# Side-chain changes in an antibody Fv against an HxlR-type protein

## The starting design

The starting design was an antibody Fv modelled against a bacterial HTH hxlR-type domain-containing protein. All structures and binding outcomes here are a prediction model's plausible estimates, not measurements.

Target: MVLDHKLVFTADEVYCPVRATLALLGQKWVPHIIYELIGGKRRFNELATVVGGCNSRTLRDRLRALEELEIVSRRIVETMPPWVEYELTSRGRELAQALSGLEAWGRRYMMPPA

Starting design: VH: QVQLQESGPGLVKPSETLSLTCTVSGFPVFLGSSHWVRQAPGKGLEWLGVIKVTESTNYNTPFTSRLTISVDTSKNQFSLKLSSVTAADTAVYYCARSLEMELEHWGQGTLVTVSS VL: EIVLTQSPDFQSVTPKEKVTITCRASQSVDDDLHWYQQKPDQSPKLLIKHADERMSGIPSRFSGSGSGTDFTLTINSLEAEDAATYYCQQDYYRPWTFGQGTKLEIK

Here is the predicted structure of the unmutated complex.
Amino acid sequence: MVLDHKLVFTADEVYCPVRATLALLGQKWVPHIIYELIGGKRRFNELATVVGGCNSRTLRDRLRALEELEIVSRRIVETMPPWVEYELTSRGRELAQALSGLEAWGRRYMMPPA
Amino acid sequence: QVQLQESGPGLVKPSETLSLTCTVSGFPVFLGSSHWVRQAPGKGLEWLGVIKVTESTNYNTPFTSRLTISVDTSKNQFSLKLSSVTAADTAVYYCARSLEMELEHWGQGTLVTVSS
Amino acid sequence: EIVLTQSPDFQSVTPKEKVTITCRASQSVDDDLHWYQQKPDQSPKLLIKHADERMSGIPSRFSGSGSGTDFTLTINSLEAEDAATYYCQQDYYRPWTFGQGTKLEIK
């Protein structure tokens, strides 16, 4: 379970929204999925390709957890054959924006040495 | 561990409103979706609807005009109101919750009888 | 709305035998098909998610298979405690729907 009790509650059994956020972002591939959806909607197989290294079962589980928290929306496209598209919601785009500080930090400190 | 408990009147008169509350313990109600499912005596399971983390709702088609699902985050509860009930609404009502889209956590169920 | 049709509606089974329950969806639900067990006077219990993923604590005699429109729940060596009603459920489309149920009894 993505939001395990011990990850989202303090030792005093107080719910902590920062711990909940960190628990979500700490799930492998979750930040990558959010990042790859900034540019718009993607089909499942397209996401699997652009995220890279994520098996299909793990990707599905991450997308379902994100959908449950309404960070990602799932839309069934009525074409033949039918398929599913994923897109950031309004709150998902706000989370992506919050991650922008990490991009700046990474550009400064996670660059190869000159 | 997550636990769910239904509460509310077991007898409702025809034409009145059926009202139930589900108390969630062990996890915040606003970090998952909250569902109502019912089962008429001797019949199968029927999904009624969901309230999601944004408090948006989806109701099964026959219930769109009569059903209201709401959440009270301060009490860690969610509720069902079904208006204009008839004998056909007699059923065991279950609350259920999902965090990853599967109904993994269920209450024990409460029988509501619609009778004069 | 997606209709899930289970077969059979009812089956009386000898212990240790293999039991197969089918669920057919009116349109493809990909692998978003789940199986529940409901014993008398109990709430439903999720057995298998996403067609073939057995939940933690569920005995290995339970297995699921299928994708698209045709799904199967198998109990390889029936135990007396498996007497229950089994439901398939899909969450690919809204509204979520359940099959009509399959009741298993022990001979």
């Amino acid at each position: 379970m993505v939001l395990d009790h011990k990850l989202v509650f303090t030792a005093d059994e107080v719910y902590c929204p920062v711990r909940a956020t960190l628990a979500l972002l700490g799930q492998k591939w979750v930040p990558h999925i959010i990042y790859e959806l900034i540019g718009g909607k993607r089909r499942f197989n397209e996401l699997a390709t652009v995220v890279g290294g994520c098996n299909s079962r793990t990707l599905r589980d991450r997308l379902r957890a994100l959908e449950e928290l309404e960070i990602v929306s799932r839309r069934i496209v009525e074409t033949m054959p039918p398929w599913v598209e994923y897109e950031l919601t309004s709150r998902g785009r706000e989370l992506a924006q919050a991650l922008s500080g990490l991009e700046a930090w990474g550009r400064r400190y996670m660059m190869p040495p000159a | 561990q997550v636990q769910l408990q239904e509460s509310g009147p077991g007898l409702v008169k025809p034409s009145e409103t059926l009202s139930l509350t589900c108390t969630v313990s062990g996890f915040p109600v606003f970090l998952g979706s909250s569902h109502w499912v019912r089962q008429a005596p001797g019949k199968g399971l029927e999904w009624l609807g969901v309230i999601k983390v944004t408090e948006s709702t989806n109701y099964n088609t026959p219930f769109t005009s009569r059903l209201t699902i709401s959440v009270d985050t301060s009490k860690n509860q969610f509720s069902l109101k079904l208006s204009s009930v008839t004998a056909a609404d007699t059923a065991v009502y279950y609350c259920a919750r999902s965090l990853e889209m599967e109904l993994e956590h269920w209450g024990q169920g409460t029988l509501v009888t619609v009778s004069s | 709305e997606i209709v899930l049709t289970q077969s059979p509606d009812f089956q009386s089974v000898t212990p240790k035998e293999k039991v197969t329950i089918t669920c057919r969806a009116s349109q493809s639900v990909d692998d978003d098909l789940h199986w529940y067990q409901q014993k008398p006077d109990q709430s439903p219990k999720l057995l298998i998610k996403h067609a073939d993923e057995r939940m933690s604590g569920i005995p290995s005699r339970f297995s699921g298979s299928g994708s698209g429109t045709d799904f199967t729940l198998t109990i390889n060596s029936l135990e007396a405690e498996d007497a229950a009603t089994y439901y398939c459920q899909q969450d690919y489309y809204r509204p979520w729907t359940f099959g009509q149920g399959t009741k298993l009894e022990i001979k």

Binder residues carry H: (heavy chain) or L: (light chain), and target residues have no prefix. Numbering is sequential along each chain.

CDR-H1 lay against the target's Leu3, Phe9 and Tyr15, while CDR-H2 met Leu69 and Glu70. CDR-H3 rested on the helix bearing Arg64 and Glu68. The light chain paired acidic residues with Arg57, Arg60, Arg64 and Arg74, and set tyrosines against the strand residue Ile76.

Each design was compared with the parent sequence, meaning the best one so far.

## Design 1: H:Leu31 to Thr

H:Leu31, in CDR-H1, packed against Leu3 and Tyr15. With Thr there, predicted binding fell far below that of the parent sequence, which was kept. The complex could not be placed reliably. The shorter, more polar threonine probably covered this hydrophobic patch poorly.

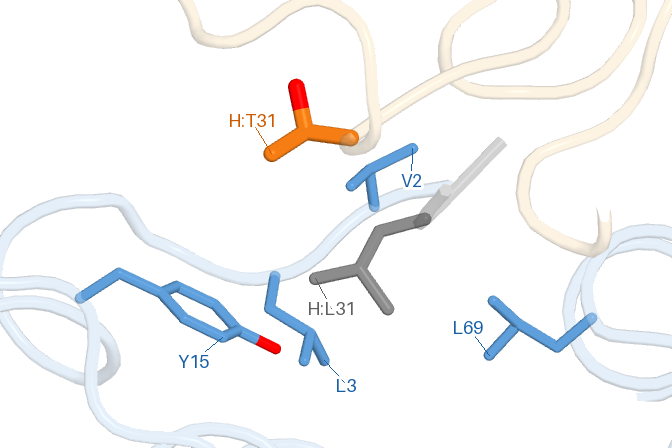
H:Leu31 to Thr near Leu3 and Tyr15, with the old side chain gray, the new one orange and target residues blue. Only one of the repeated predictions is pictured each time, with dashes for its possible hydrogen bonds; only those that persist from model to model count as bonds in the text.

## Design 2: L:Asp31 to Leu and L:Tyr92 to Lys

L:Asp31, in CDR-L1, formed a salt bridge with Arg60. L:Tyr92, in CDR-L3, lay against Arg74, Ile76 and Val84 and made a backbone hydrogen bond to Arg74. The predicted outcome for target engagement was a large loss, and both mutations were dropped. No dependable pose emerged. Removing a salt bridge and adding positive charge near Arg74 could each have hurt.

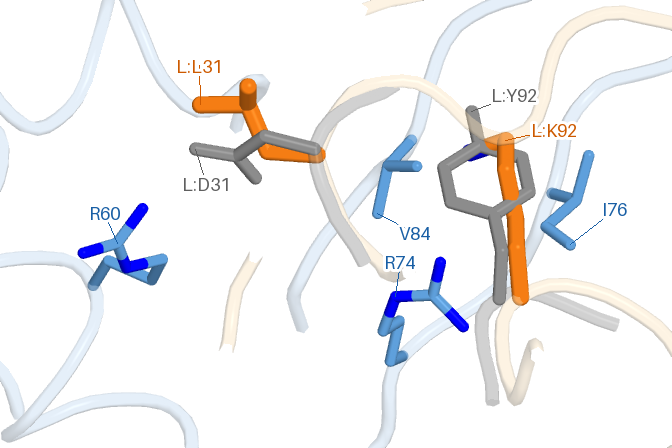
L:Asp31 to Leu and L:Tyr92 to Lys, overlaid on the parent pose near Arg60, Arg74, Ile76 and Val84.

## Design 3: H:Ser33 to Lys

H:Ser33, in CDR-H1, hydrogen-bonded to Glu68 through both backbone and side chain. The Lys design was computed to bind far more weakly than the parent sequence and was discarded. Its placement was uncertain. Although lysine complements glutamate in charge, it was probably too long for this close contact.

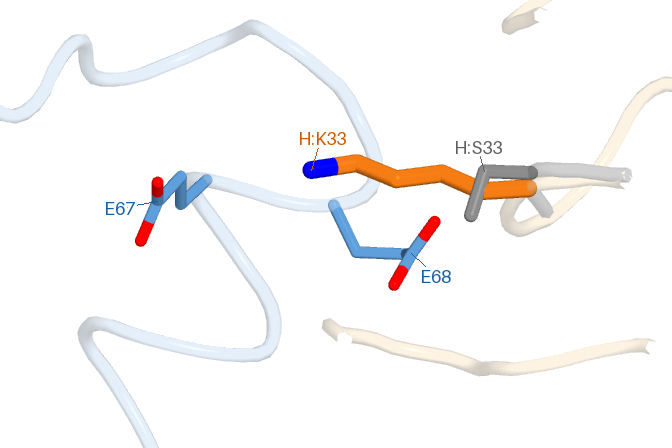
H:Ser33 to Lys, overlaid on the parent pose near Glu67 and Glu68.

## Design 4: H:Val53 to Arg and H:Ser98 to Arg

H:Val53, in CDR-H2, touched Leu69 and Glu70, while H:Ser98, in CDR-H3, hydrogen-bonded to Glu68. In the prediction, this design underperformed the parent sequence, and it was not kept.

H:Arg53 sat against the like-charged Arg91. H:Arg98 formed a salt bridge with Glu68 but also approached Arg64. H:Lys52 gained a hydrogen bond to the Glu67 backbone, whereas H:Met101 lost its contacts with Arg64 and Glu68. Repulsion and crowding plausibly outweighed the gains, though neither mutation was tested alone.

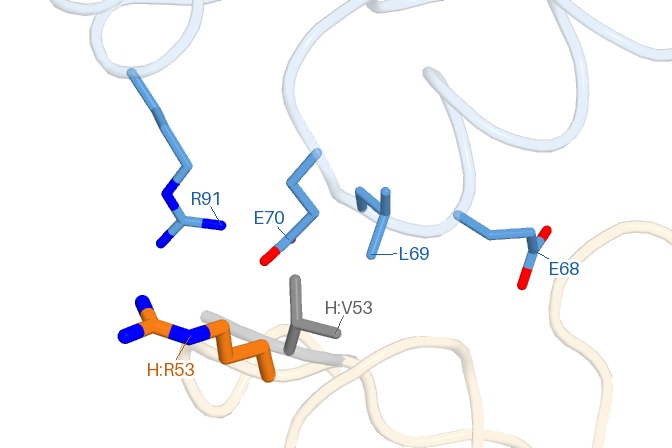
H:Val53 to Arg near Leu69, Glu70 and Arg91.

## Design 5: H:Thr54 to Tyr

H:Thr54, in CDR-H2, held Glu70 through packing and through backbone and side-chain hydrogen bonds. The prediction was that Tyr would severely compromise binding, so Thr stayed. No trustworthy arrangement was found. A bulky ring presumably could not put its hydroxyl where threonine's had been.

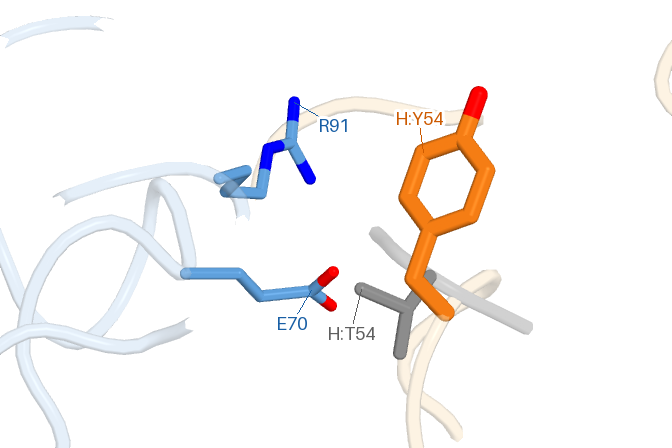
H:Thr54 to Tyr near Glu70 and Arg91.

## Design 6: H:Lys52 to His

H:Lys52, also in CDR-H2, rested against Glu70. With His, modelled binding went sharply down, and the parent sequence stood. The new contacts could not be read with confidence. Histidine is shorter and mostly neutral, so it may have lacked the reach and charge that suited this acidic neighbor.

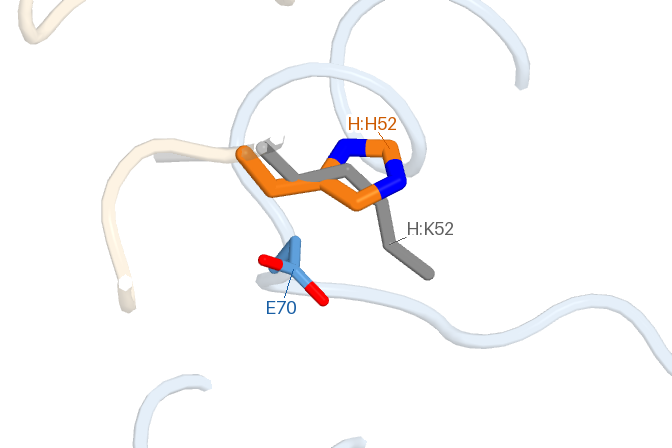
H:Lys52 to His, overlaid on the parent pose near Glu70.

## Design 7: H:Ser56 to His

H:Ser56, in CDR-H2, only grazed Glu70. The mutation brought essentially no change in predicted engagement and was not adopted. Histidine made no stable target contact, and H:Glu100 lost its packing against Ala65. Position H:56 seemed peripheral to the interface.

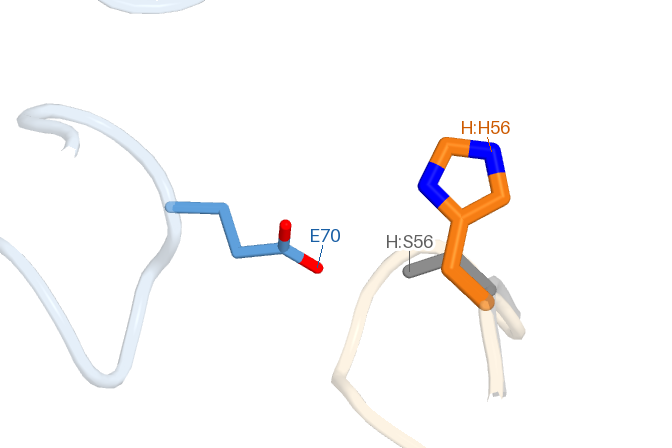
H:Ser56 to His near Glu70.

## Design 8: H:Leu99 to Phe

H:Leu99, in CDR-H3, lay against Met1. The Phe design was about equivalent in computed binding, so the parent sequence remained. Phenylalanine still touched Met1, and H:Phe27 now did too, while H:Glu100 lost contact with Ala65. The target's N-terminus apparently accepted either hydrophobic shape.

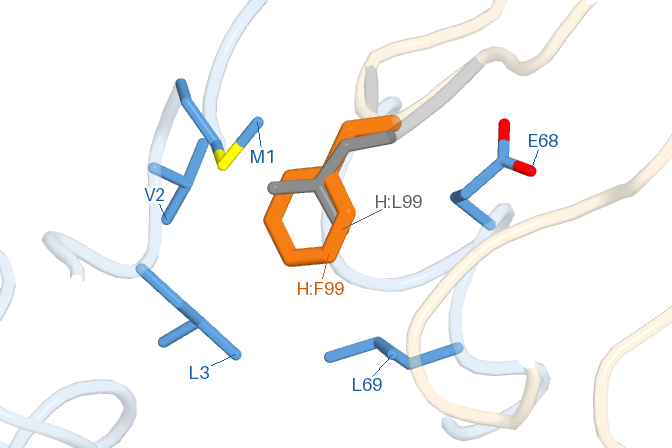
H:Leu99 to Phe near Met1, Val2 and Leu3.

## Design 9: L:Tyr92 to Arg

L:Tyr92, which contacted Arg74, Ile76 and Val84, was now changed alone. The binder was predicted to fall far short of the parent sequence, and Tyr was retained. No convincing pose resulted. Like lysine in design 2, arginine probably sacrificed aromatic packing while bringing positive charge toward Arg74.

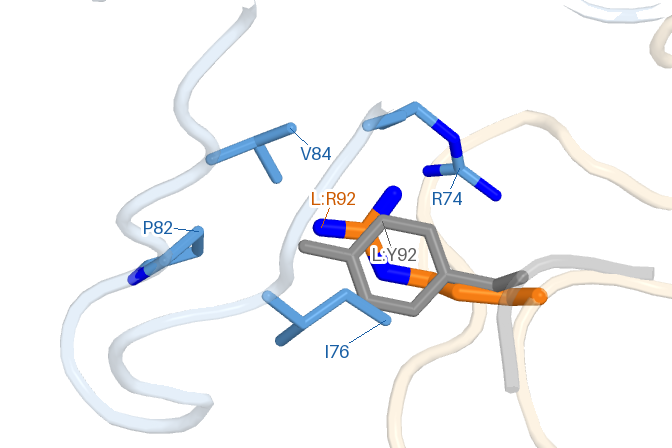
L:Tyr92 to Arg near Arg74, Ile76 and Val84.

## Design 10: H:Ser33 to Asn

This mutation gave H:Ser33, a hydrogen-bond partner of Glu68, a neutral amide. It was expected to impair binding severely and was rejected. The binding mode was unresolved. Since both Asn and Lys can donate hydrogen bonds, size and geometry were the likelier constraints.

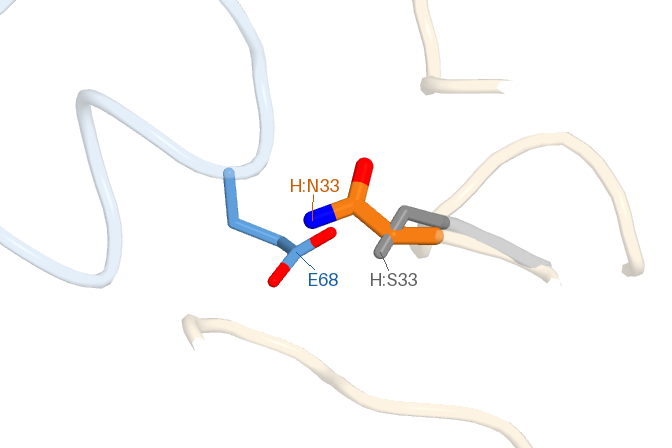
H:Ser33 to Asn, overlaid on the parent pose near Glu68.

## Design 11: H:Ser98 to Thr and H:Leu99 to Ile

In CDR-H3, H:Ser98 hydrogen-bonded to Glu68 and H:Leu99 touched Met1. With both mutations, predicted binding went up, and this design became the parent sequence.

Thr and Ile made the same contacts as their predecessors, so contacts did not explain the gain. Both are beta-branched and may have stiffened the loop, but neither could be credited individually.

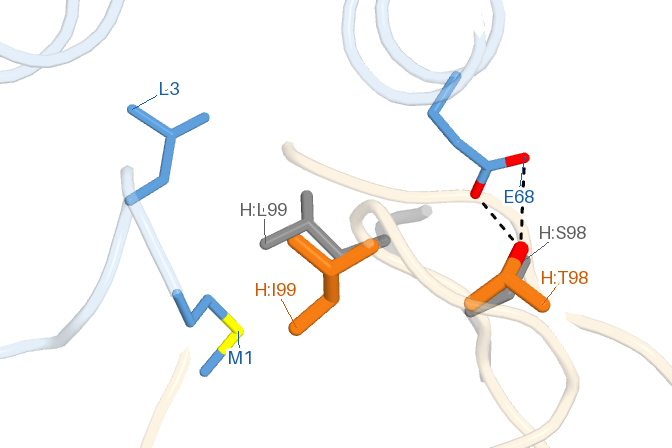
H:Ser98 to Thr and H:Leu99 to Ile near Met1, Leu3 and Glu68.

## Design 12: H:Ser56 to Lys

H:Ser56 still made only glancing contact with Glu70. The computed outcome of Lys for engagement was no real change, and Ser stayed. Lysine also merely brushed Glu70, again suggesting a position too peripheral to matter much.

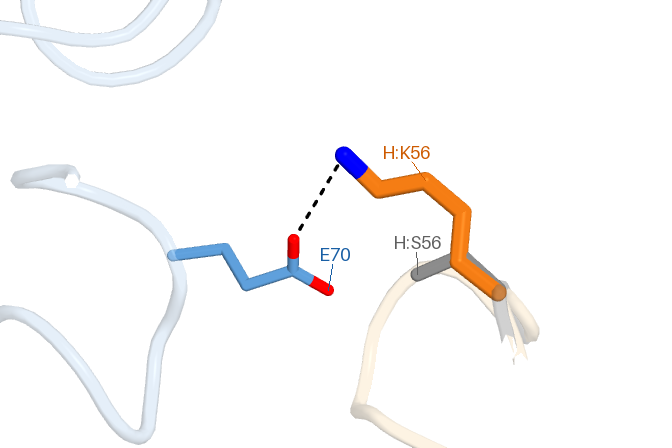
H:Ser56 to Lys near Glu70.

## Design 13: H:Glu104 to Phe

H:Glu104, in CDR-H3, had no persistent contact with the target. The Phe design was predicted to bind more strongly than the parent sequence and replaced it. Phenylalanine had no such contact either, leaving the gain unexplained. An indirect effect on loop shape or charge was possible.

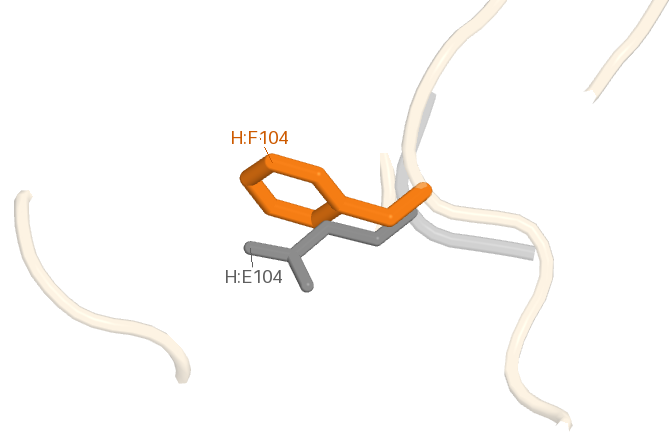
H:Glu104 to Phe, with no target residue close enough to draw.

## Design 14: H:Lys52 to Asp

This mutation reversed the charge of H:Lys52, which packed against Glu70. In the model, the binder greatly underperformed the parent sequence, so Lys remained. It could not be positioned with confidence. Aspartate may have been repelled by Glu70 and, like histidine, lacked lysine's long cationic side chain.

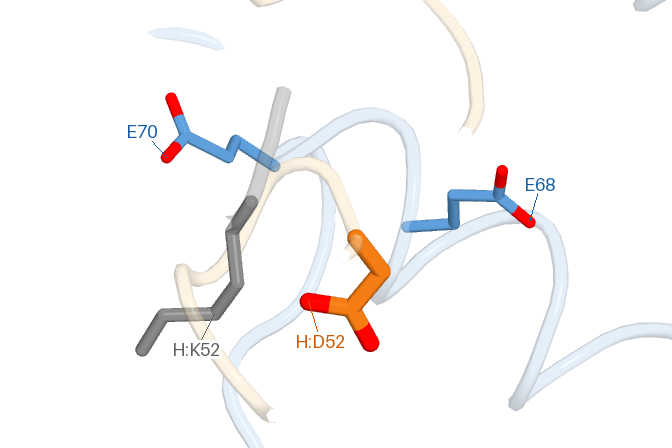
H:Lys52 to Asp near Glu68 and Glu70.

## Design 15: L:Arg94 to Gly

L:Arg94, in CDR-L3, made no lasting target contact. The prediction was that Gly would leave binding largely untouched, and the mutation was not carried forward. Glycine did not engage the target either, so this side chain probably contributed little.

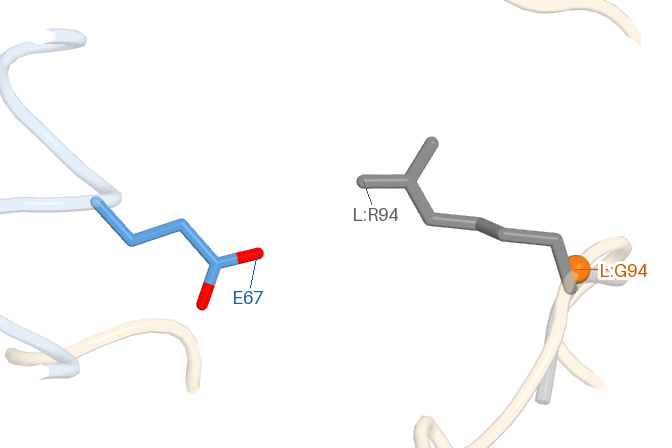
L:Arg94 to Gly near Glu67.

## Design 16: H:Ser33 to Arg and H:Met101 to Glu

Both original residues made backbone hydrogen bonds to Glu68, and H:Met101, in CDR-H3, also lay across Arg64, Glu67 and Glu68. Predicted binding dropped steeply, and the parent sequence was kept. No reliable complex was obtained. Arginine may have crowded position H:33, and glutamate may have been repelled by Glu67 and Glu68, but their effects could not be separated.

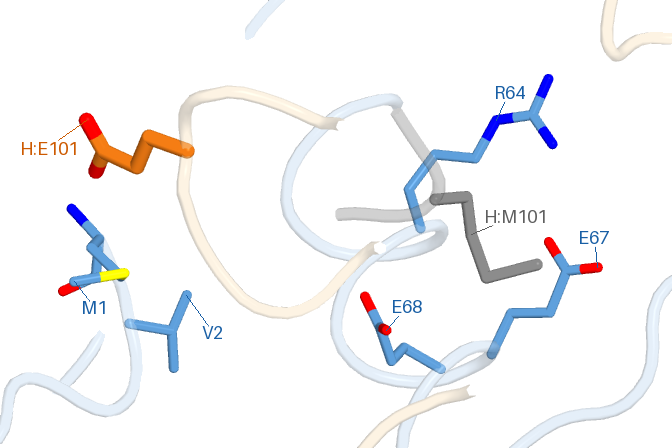
H:Met101 to Glu, overlaid on the parent pose near Arg64, Glu67 and Glu68.

## Design 17: H:Glu102 to Ile

H:Glu102, in CDR-H3, had no consistent target partner. The predicted outcome of Ile for engagement was an improvement, and the mutation was kept.

Isoleucine only skimmed Arg64, but H:Glu100 and H:Met101 gained backbone hydrogen bonds to that arginine, and L:His50 gained a hydrogen bond to Arg60. Salt bridges from L:Asp32 to Arg74 and from L:Lys49 to Asp61 were lost. The loop may have settled more closely onto the helix.

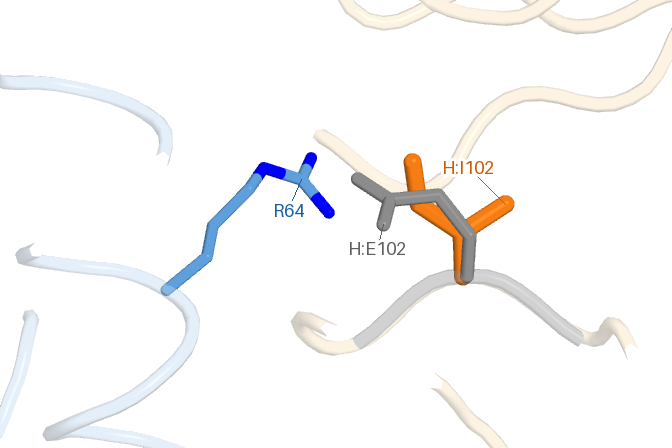
H:Glu102 to Ile near Arg64.

## The final design

Design 17 was the best overall, with far better predicted binding than the start and a confidently modelled interface. It carried H:Ser98 to Thr, H:Leu99 to Ile, H:Glu102 to Ile and H:Glu104 to Phe, all in CDR-H3.

Final design: VH: QVQLQESGPGLVKPSETLSLTCTVSGFPVFLGSSHWVRQAPGKGLEWLGVIKVTESTNYNTPFTSRLTISVDTSKNQFSLKLSSVTAADTAVYYCARTIEMILFHWGQGTLVTVSS VL: EIVLTQSPDFQSVTPKEKVTITCRASQSVDDDLHWYQQKPDQSPKLLIKHADERMSGIPSRFSGSGSGTDFTLTINSLEAEDAATYYCQQDYYRPWTFGQGTKLEIK

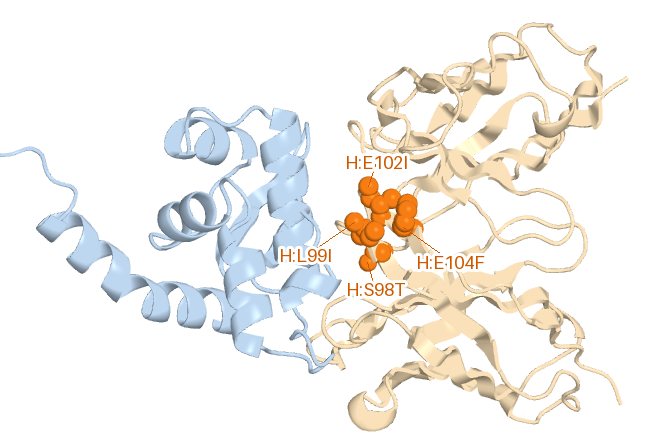
The final complex, with the target pale blue, the binder pale orange and the side chains that differ from the start as orange spheres.

## What this target wants from a binder

Around Glu68 and Glu70, the predictions favored small hydroxyl-bearing residues: Ser at H:33 and Thr at H:54 and H:98. They also favored the long, positive H:Lys52 beside Glu70, the hydrophobic H:Leu31 against Tyr15, and the aromatic L:Tyr92 over Ile76 and Val84. H:Met101 covered the helix, while the acidic L:Asp31, L:Asp32, L:Asp52, L:Glu53 and L:Asp91 met its arginines, although none of these was mutated alone.

Predicted gains came from conservative changes made together at H:98 and H:99, and from hydrophobic residues in place of glutamate at H:102 and H:104. The changes tried at H:56 and L:94 mattered little.

The predictions argued against larger side chains at H:33 and H:54, shorter ones at H:31 and H:52, positive charge at L:92, and paired arginines at H:53 and H:98. Next to Glu68, they favored a compact fit over simply adding an opposite charge.